The binder covers a mostly helical surface of the YfcL protein, where aromatic and aliphatic side chains lie alongside several acidic ones. It is a nanobody (VHH), with three variable loops, CDR1 to CDR3, on a supporting framework. All structures and binding outcomes here are computed predictions, and none comes from an experiment.

Target sequence: MIIEFEEKLLDLIDAQVVNASSDELFAGGYLRGHISLSAAQCEEEGITELDVLKQRIEQSLEAARSELSPADRAIVAELWQQLAAQA

Starting nanobody: QWQLVESGGGLVQAGGSLRLSCTASGFTGDIWRIGWYRQTAGNEREWVAFIMDDGITYYADSVEGRFTISRDNAKNTVYLQMNSLKPEDTAVYYCAAFTLDLSDFVVTLYWGQGTPVTVSS

Predicted structure:
């Protein structure tokens, strides 16, 4: 369940690589790291609910918000919203 | 082993100038973005400027027009020229680099140790 959802998100990010701009590649790679980390934490804790995984990803991005310029933060947030709606 | 080494920080009077340097070494892949962040006591680090691998530059609104980022590829060194300095520019300035690992397409952020800048009135 969590693993299948994680795989869908990563596949969607990877499908965008072929035609991605430099900013989109950056946002995808940055977001990919947060998704994988959060999914691994959920697996260690025995969490299976997708809503909890989505919350963990959002919390992880918020905790790291100061790592990004305002423009980069906006691109990453938009990508995450698009991916979360599709999966 | 990778390193990001900052230099050039110090004490300067308001209206003055400083030039920070950051030398990158030991990275196995290309650095996609490299630049500067700064941090005041009790606050989060804030982005200041980036230079991209293609040479395009970006600046935070608070420093645009006063700070200039540039790169010397032969020395793997990035510079931040800080002009018209104000007391509110006082901070520890960190060099930071984003790399992309092509094997898994993960972007990683690396930090230098920081160089303190004090702007006195």
């Amino acid at each position: 369940m969590i693993i299948e959802f994680e795989e869908k998100l990563l596949d969607l990010i990877d499908a965008q690589v072929v035609n991605a701009s430099s900013d989109e590649l950056f946002a995808g790679g940055y977001l990919r790291g947060h998704i994988s980390l959060s999914a691994a934490q959920c697996e260690e804790e025995g969490i299976t609910e997708l809503d909890v995984l989505k919350q963990r990803i959002e919390q992880s991005l918020e905790a790291a918000r100061s790592e990004l310029s305002p423009a980069d933060r906006a691109i990453v947030a938009e990508l995450w919203q698009q991916l979360a709606a599709q999966a | 082993q990778w390193q990001l080494v900052e230099s050039g920080g110090g004490l300067v009077q308001a209206g003055g100038s400083l030039r920070l340097s950051c030398t990158a070494s030991g990275f196995t892949g290309d650095i996609w973005r490299i630049g500067w962040y700064r941090q005041t006591a009790g606050n989060e680090r804030e982005w200041v400027a980036f230079i991209m691998d293609d040479g395009i530059t970006y600046y935070a609104d608070s420093v645009e027009g006063r700070f200039t980022i540039s790169r010397d590829n032969a020395k793997n060194t990035v510079y931040l020229q800080m002009n018209s300095l104000k007391p509110e520019d006082t901070a520890v300035y960190y060099c930071a680099a984003f790399t992309l690992d092509l094997s898994d397409f993960v972007v990683t952020l690396y930090w230098g140790q920081g160089t303190p800048v004090t702007v006195s009135s």

Residues are numbered sequentially along each chain, not by an antibody scheme. Every mutation is in the nanobody, and each design is built from and compared with the best design so far.

## Design 1 (CDR3)

Phe98 to Asp ranks far worse than the starting design. The original ring rests against the target's Phe26, Tyr30 and Leu68, and with Asp there is no reliable prediction of how the nanobody sits. A short, charged side chain probably leaves this hydrophobic patch unfilled and is costly to bury.

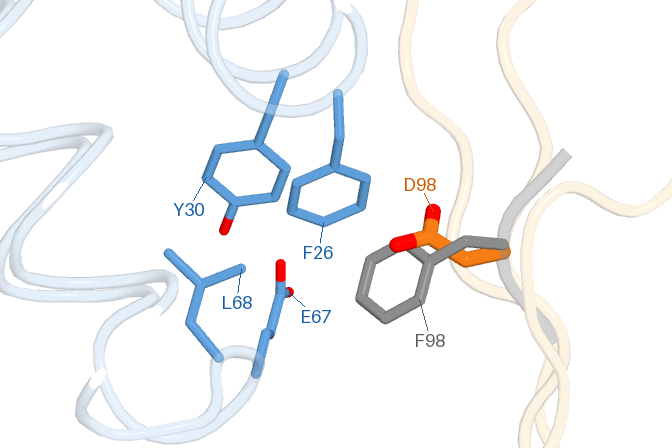
Phe98 to Asp overlaid on the earlier pose, with the old side chain gray, the new one orange and target Phe26, Tyr30, Glu67 and Leu68 blue. The close-ups each come from a single predicted structure, whose polar contacts are dashed; some don't hold up in repeat predictions, and the text doesn't count them.

## Design 2 (CDR3)

Val106 to Leu leaves the ranking about the same. Val only grazes the target's Gly29 and Arg32, and Leu is similarly peripheral beside target Gly29 and Gly33. Neither side chain seems to contribute much, and Val stays.

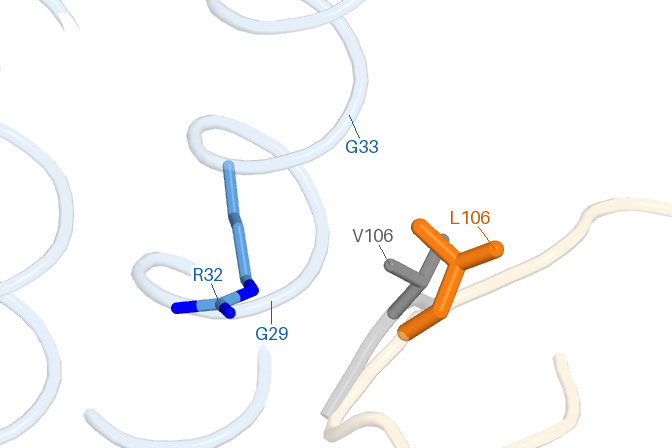
Val106 to Leu beside target Gly29, Arg32 and Gly33.

## Design 3 (CDR1 and CDR3)

Arg33 to Tyr together with Val107 to Leu ranks far worse. The binder's Arg33 forms salt bridges with target Asp23 and Asp72 and leans on target Phe26. Its Val107 lies against target Phe26, Gly29 and Tyr30, with a hydrogen bond between its backbone and that of the glycine. The variant cannot be placed with confidence. Lost charge pairing, crowding by the larger Leu, or both could be responsible.

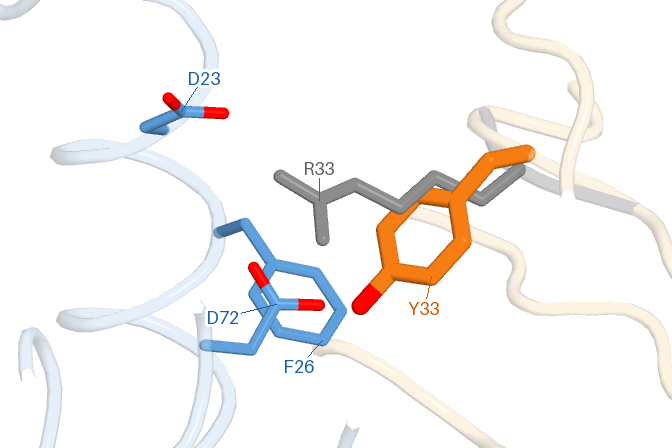
Arg33 to Tyr overlaid on the earlier pose, with target Asp23, Phe26 and Asp72.

## Design 4 (CDR1)

Mutating Arg33 to Leu gives a design that ranks worse, and its placement on the target is uncertain. Leu could in principle offer a nonpolar surface to target Phe26, but it cannot pair with target Asp23 or Asp72. This suggests that the charged tip of Arg matters.

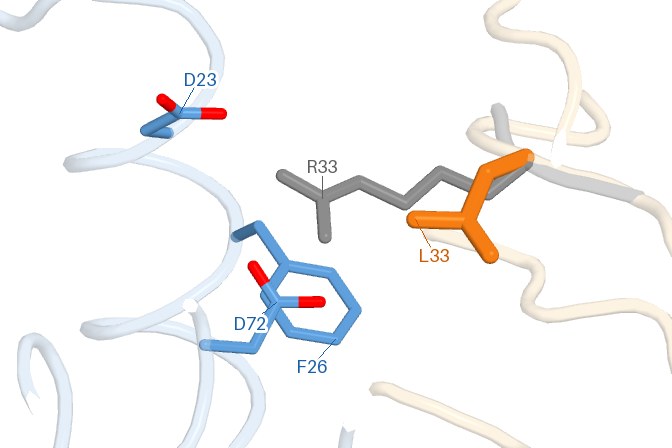
Arg33 to Leu on the earlier pose, near target Asp23, Phe26 and Asp72.

## Design 5 (CDR3)

With Phe98 to His, the design ranks worse. No dependable arrangement of the complex emerges. His keeps a flat ring, but a smaller and more polar one, which probably suits the target's Phe26, Tyr30 and Leu68 less well.

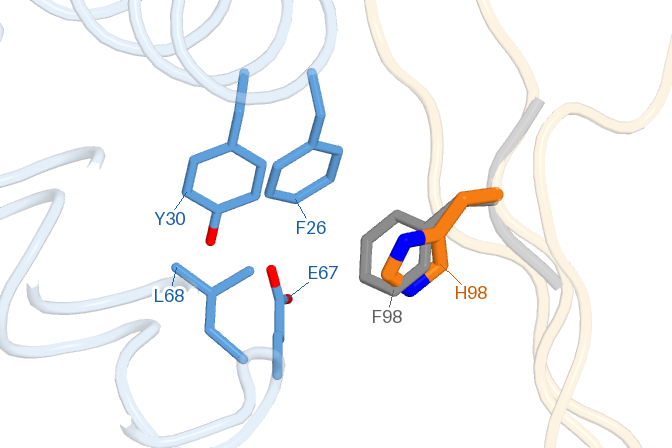
Phe98 to His among target Phe26, Tyr30, Glu67 and Leu68.

## Design 6 (CDR1 and CDR3)

Combining Arg33 to Ser with Phe105 to Asn ranks worse. Ser cannot make the salt bridges to target Asp23 and Asp72, while Asn replaces a ring that touches target Val17 with a small polar group. The modelled complex is too uncertain to interpret, and either mutation could account for the drop.

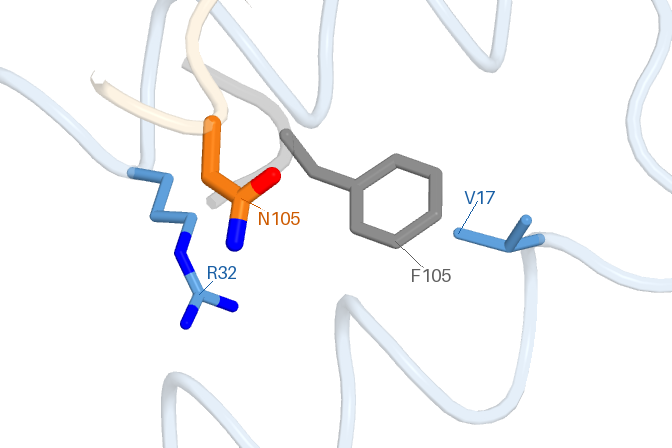
Phe105 to Asn overlaid on the earlier pose, with target Val17 and Arg32.

## Design 7 (CDR3)

Leu109 to Lys ranks far worse. Leu sits against the target's Glu67, so a positive charge might look attractive, yet the variant finds no convincing position on the target. One possible reason is that this spot needs nonpolar packing, and that Lys would have to shed water without reaching a good salt bridge.

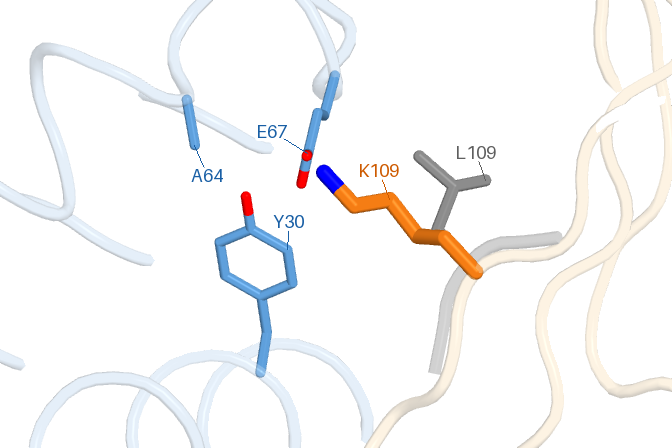
Leu109 to Lys on the earlier pose, near target Tyr30, Ala64 and Glu67.

## Design 8 (CDR1 and CDR3)

The design with Arg33 to Glu and Val106 to Leu ranks far worse, and its geometry is unresolved. Since Val106 to Leu alone is neutral in design 2, the charge reversal is the likely cause. It puts an acid where Arg pairs with two acids, the target's Asp23 and Asp72.

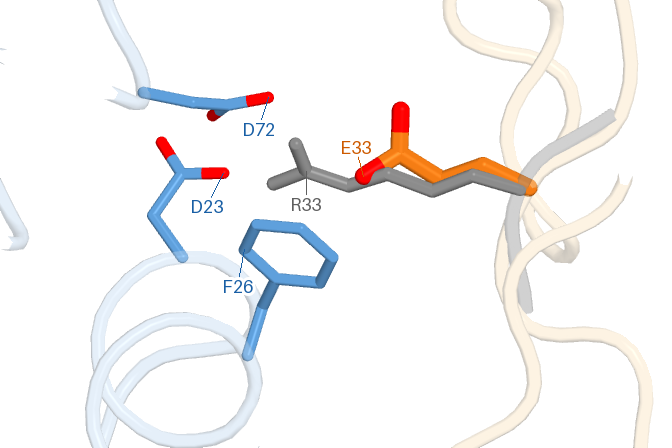
Arg33 to Glu overlaid on the earlier pose, with target Asp23, Phe26 and Asp72.

## Design 9 (CDR3)

Changing Phe98 to Leu ranks far worse. The prediction gives no trustworthy contacts for Leu. Hydrophobicity alone appears insufficient against target Phe26, Tyr30 and Leu68: taken with Asp and His, the result points to a need for a broad, nonpolar ring. The starting design remains the best design so far.

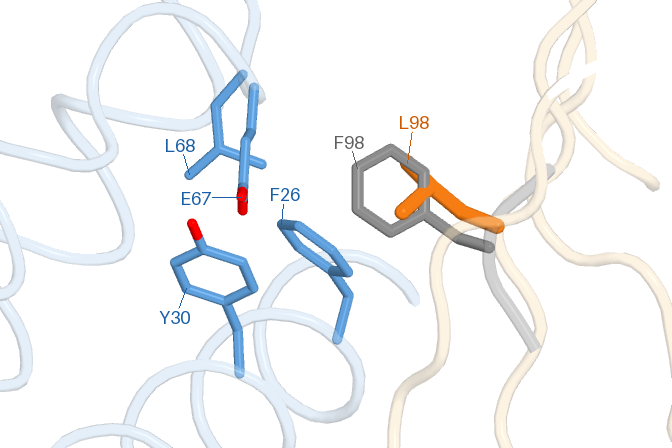
Phe98 to Leu among target Phe26, Tyr30, Glu67 and Leu68.

## Design 10 (CDR2)

Met52 to Lys ranks far better. Met merely brushes the target's Ser22 and Asp23, whereas Lys forms a salt bridge with that aspartate. A similarly long, flexible side chain now ends in a complementary charge, which plausibly explains the gain.

Elsewhere, binder Arg45 gains a backbone hydrogen bond to target Ser66, binder Asp53 bonds to target Ser22, and binder Phe98 adds contact with target Glu67. The backbone hydrogen bond from binder Asp104 to target Arg32 is lost. Lys52 is carried forward.

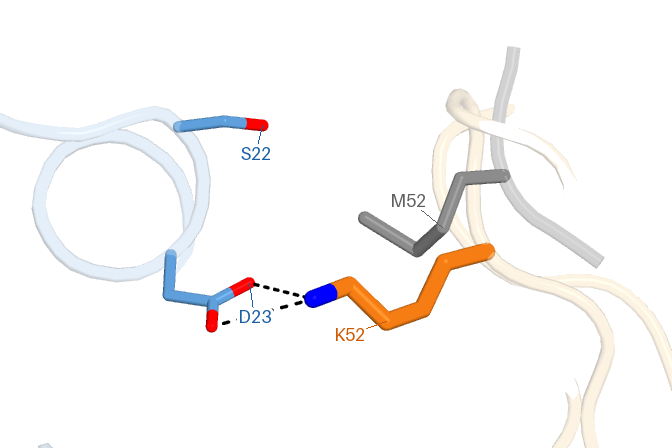
Met52 to Lys beside target Ser22 and Asp23.

## Design 11 (CDR3)

With Phe105 to Tyr, the design ranks better. In design 10 the Phe ring already nestles among target Ile13, Val17, Leu25, Gly28, Gly29 and Arg32, and its backbone bonds to that arginine. Tyr keeps all of this and adds hydrogen bonds to the backbone of target Leu25 and Gly29. Glycines leave a helix's backbone exposed, which probably lets the hydroxyl find partners without disturbing the ring. Tyr105 joins Lys52 in the best design so far.

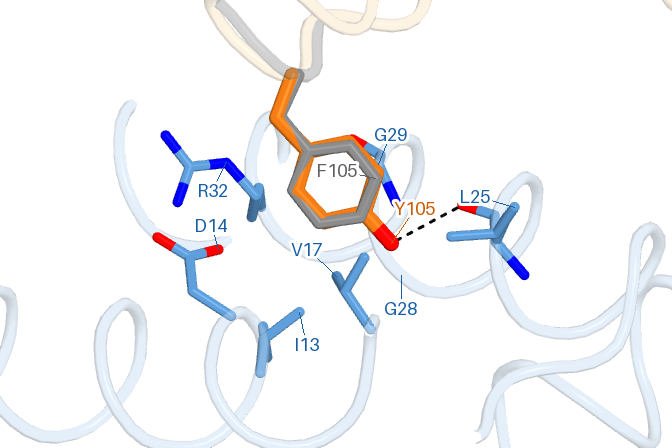
Phe105 to Tyr among target Ile13, Val17, Leu25, Gly28, Gly29 and Arg32.

## Design 12 (CDR3)

Phe98 to His, now made on design 11, ranks far worse. His still touches target Phe26 and Tyr30 and bonds to the backbone of target Glu67, but gives up the packing against target Glu67 and Leu68. Hydrogen bonds from binder Asp53 to target Ser22 and from binder Tyr105 to target Gly29 also disappear. The new polar contact apparently cannot make up for a poorer fit.

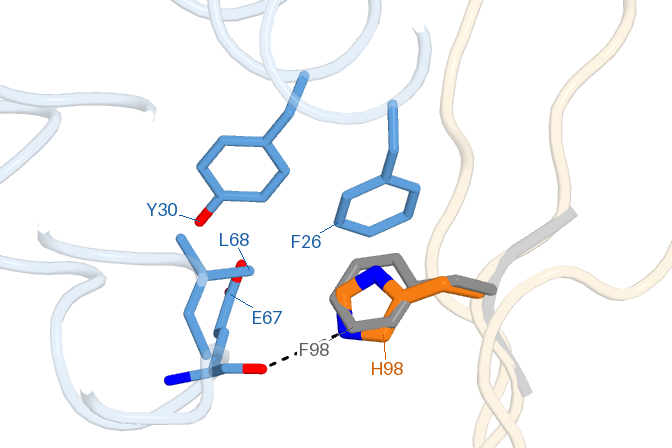
Phe98 to His with target Phe26, Tyr30, Glu67 and Leu68.

## Design 13 (CDR2 and CDR3)

Lys52 to His paired with Tyr105 to Trp ranks worse. His trades the salt bridge with target Asp23 for a hydrogen bond to target Asp72, and binder Asp53 ends up near the like charge of target Asp23. Trp contacts target Asp14, Val17 and Arg32 but makes none of Tyr's hydrogen bonds, perhaps because it is too bulky for the same niche. The two effects cannot be separated.

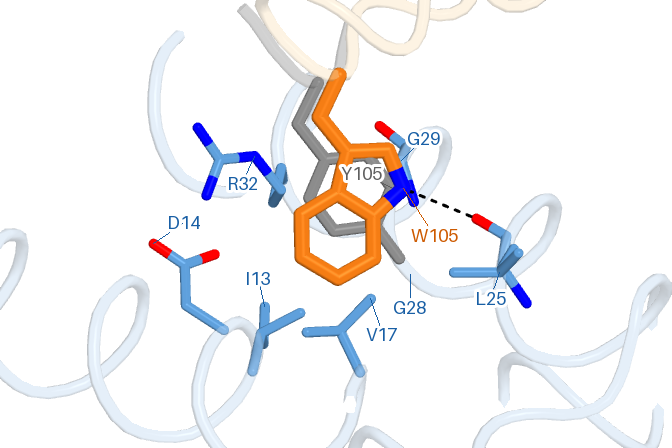
Tyr105 to Trp near target Asp14, Val17, Leu25, Gly29 and Arg32.

## Design 14 (CDR2 and CDR3)

Together, Lys52 to Asp and Tyr105 to Leu rank far worse. Asp loses the salt bridge to target Asp23 and makes no consistent contact in its place. Of Tyr's partners, Leu keeps only target Val17, and binder Leu100 comes away from target Leu25. Lost charge pairing and lost packing may both contribute.

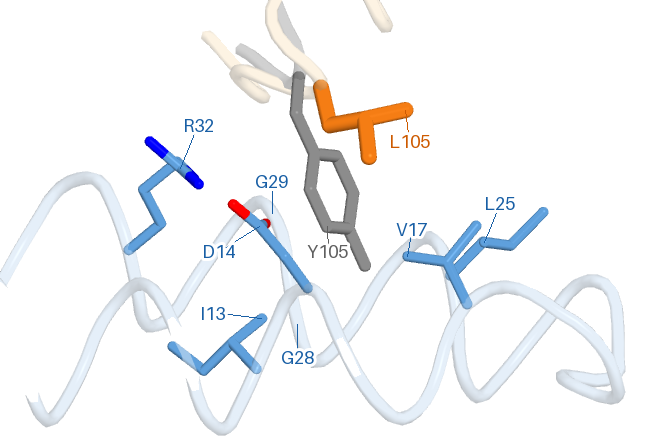
Tyr105 to Leu near target Ile13, Val17, Leu25, Gly29 and Arg32.

## Design 15 (CDR3)

Tyr105 to Leu on its own ranks worse. Leu reaches target Val17 and Arg32, but the hydrogen bonds are gone, as is contact with target Ile13, Leu25, Gly28 and Gly29. It seems too short to fill the site. The milder drop compared with design 14 suggests that Lys52 to Asp does additional harm there.

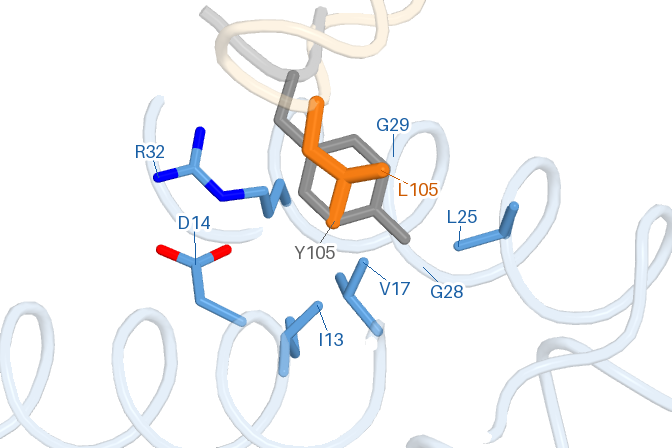
Tyr105 to Leu among target Ile13, Val17, Leu25, Gly28, Gly29 and Arg32.

## Design 16 (CDR1)

As a single mutation, Arg33 to Glu ranks far worse. The salt bridges to target Asp23 and Asp72 and the contact with target Phe26 vanish, leaving Glu close to target Asp72, which probably repels it. The damage spreads: binder Trp32 leaves target Leu25, and binder Arg45 and Asp53 lose their hydrogen bonds to target Ser66 and Ser22, respectively.

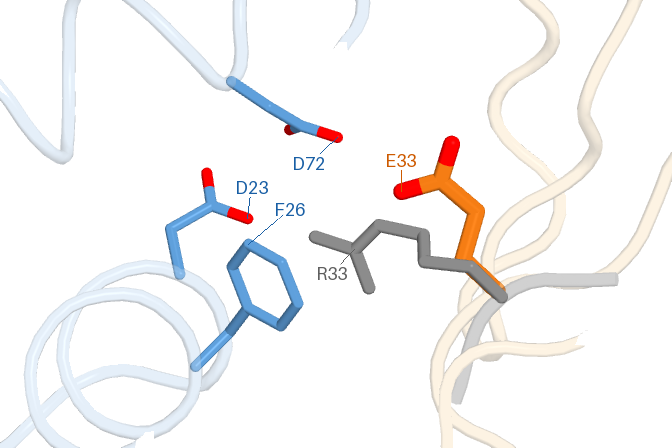
Arg33 to Glu beside target Asp23, Phe26 and Asp72.

## Design 17 (CDR1 and CDR2)

The design carrying Trp32 to Phe and Lys52 to Asp ranks worse. The smaller ring keeps target Ser22 and Phe26 but no longer reaches target Leu25, and Asp again finds no stable partner in place of the salt bridge. Binder Arg33 slips off target Phe26, and the hydrogen bonds from binder Arg45 and Asp53 are lost. Either mutation could be loosening the interface.

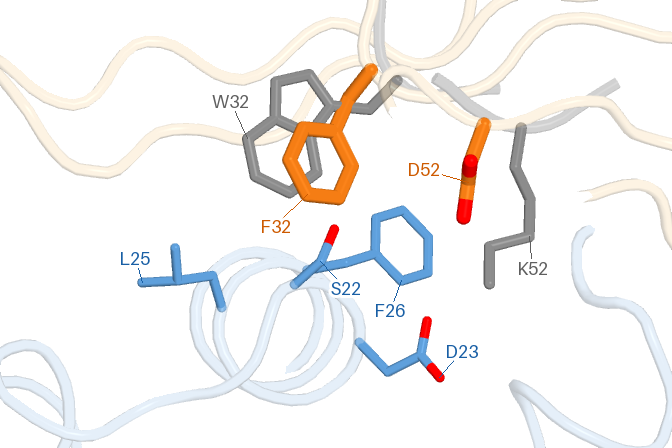
Trp32 to Phe and Lys52 to Asp with target Ser22, Asp23, Leu25 and Phe26.

## Design 18 (CDR2)

Phe50 to Asp together with Asp53 to Glu ranks better. Phe50 makes only glancing contact with target Glu67, and its replacement lies near the like charge of target Asp72, normally a liability. Glu53 preserves the hydrogen bond to target Ser22. Binder Trp32 exchanges its packing on target Ser22 and Leu25 for hydrogen bonds to that serine's side chain and backbone, while binder Arg45 loses its bond to target Ser66.

These mixed changes do not clearly explain the gain, and neither mutation can be credited alone. Both are kept.

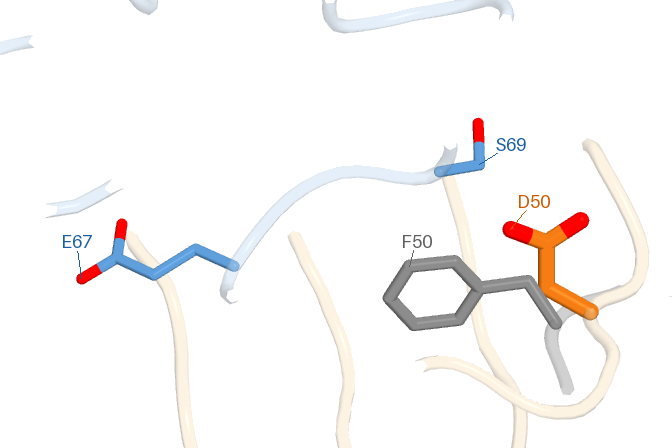
Phe50 to Asp beside target Glu67 and Ser69.

## The best design and what the target wants

Design 18 is the best overall and ranks far better than the start, with a confidently predicted interface. It carries Phe50 to Asp, Met52 to Lys, Asp53 to Glu and Phe105 to Tyr.

Final nanobody: QWQLVESGGGLVQAGGSLRLSCTASGFTGDIWRIGWYRQTAGNEREWVADIKEDGITYYADSVEGRFTISRDNAKNTVYLQMNSLKPEDTAVYYCAAFTLDLSDYVVTLYWGQGTPVTVSS

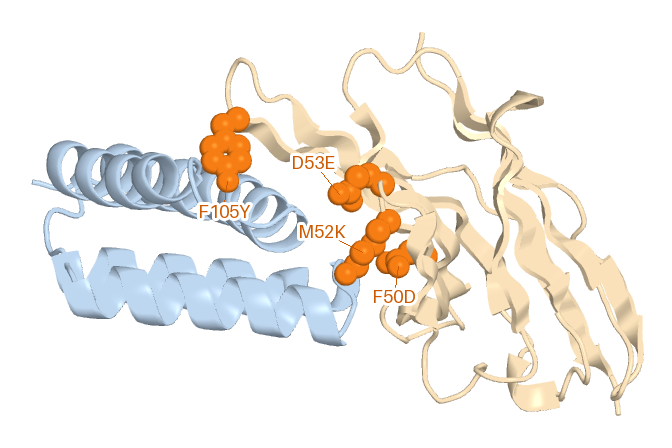
The final complex, with the target pale blue, the binder pale orange and side chains that differ from the start as orange spheres.

The predictions favor long, positive side chains facing the target's aspartates: binder Arg33 pairs with target Asp23 and Asp72, and binder Lys52 with target Asp23. They also favor well-fitted rings in CDR3. Binder position 98 does best with Phe against target Phe26, Tyr30 and Leu68. Position 105 does best with Tyr, which both packs and bonds to the backbone at target Leu25 and Gly29.

The binder's Trp32, Val107 and Leu109 surround these contacts, although the first two are never mutated alone. Its framework residues Tyr37 and Trp47, both untested, cover target Glu67, Ser69 and Pro70. Binder position 106 accepts Val or Leu, and the binder's Asp50 and Glu53 are supported only as a pair.

For stronger predicted binding, avoid removing or reversing the binder's charge at position 33, replacing Phe98 with a smaller or more polar residue, shortening Tyr105 to Leu, or putting Lys at position 109. An acid at position 52 also looks unfavorable, though it appears only alongside other mutations.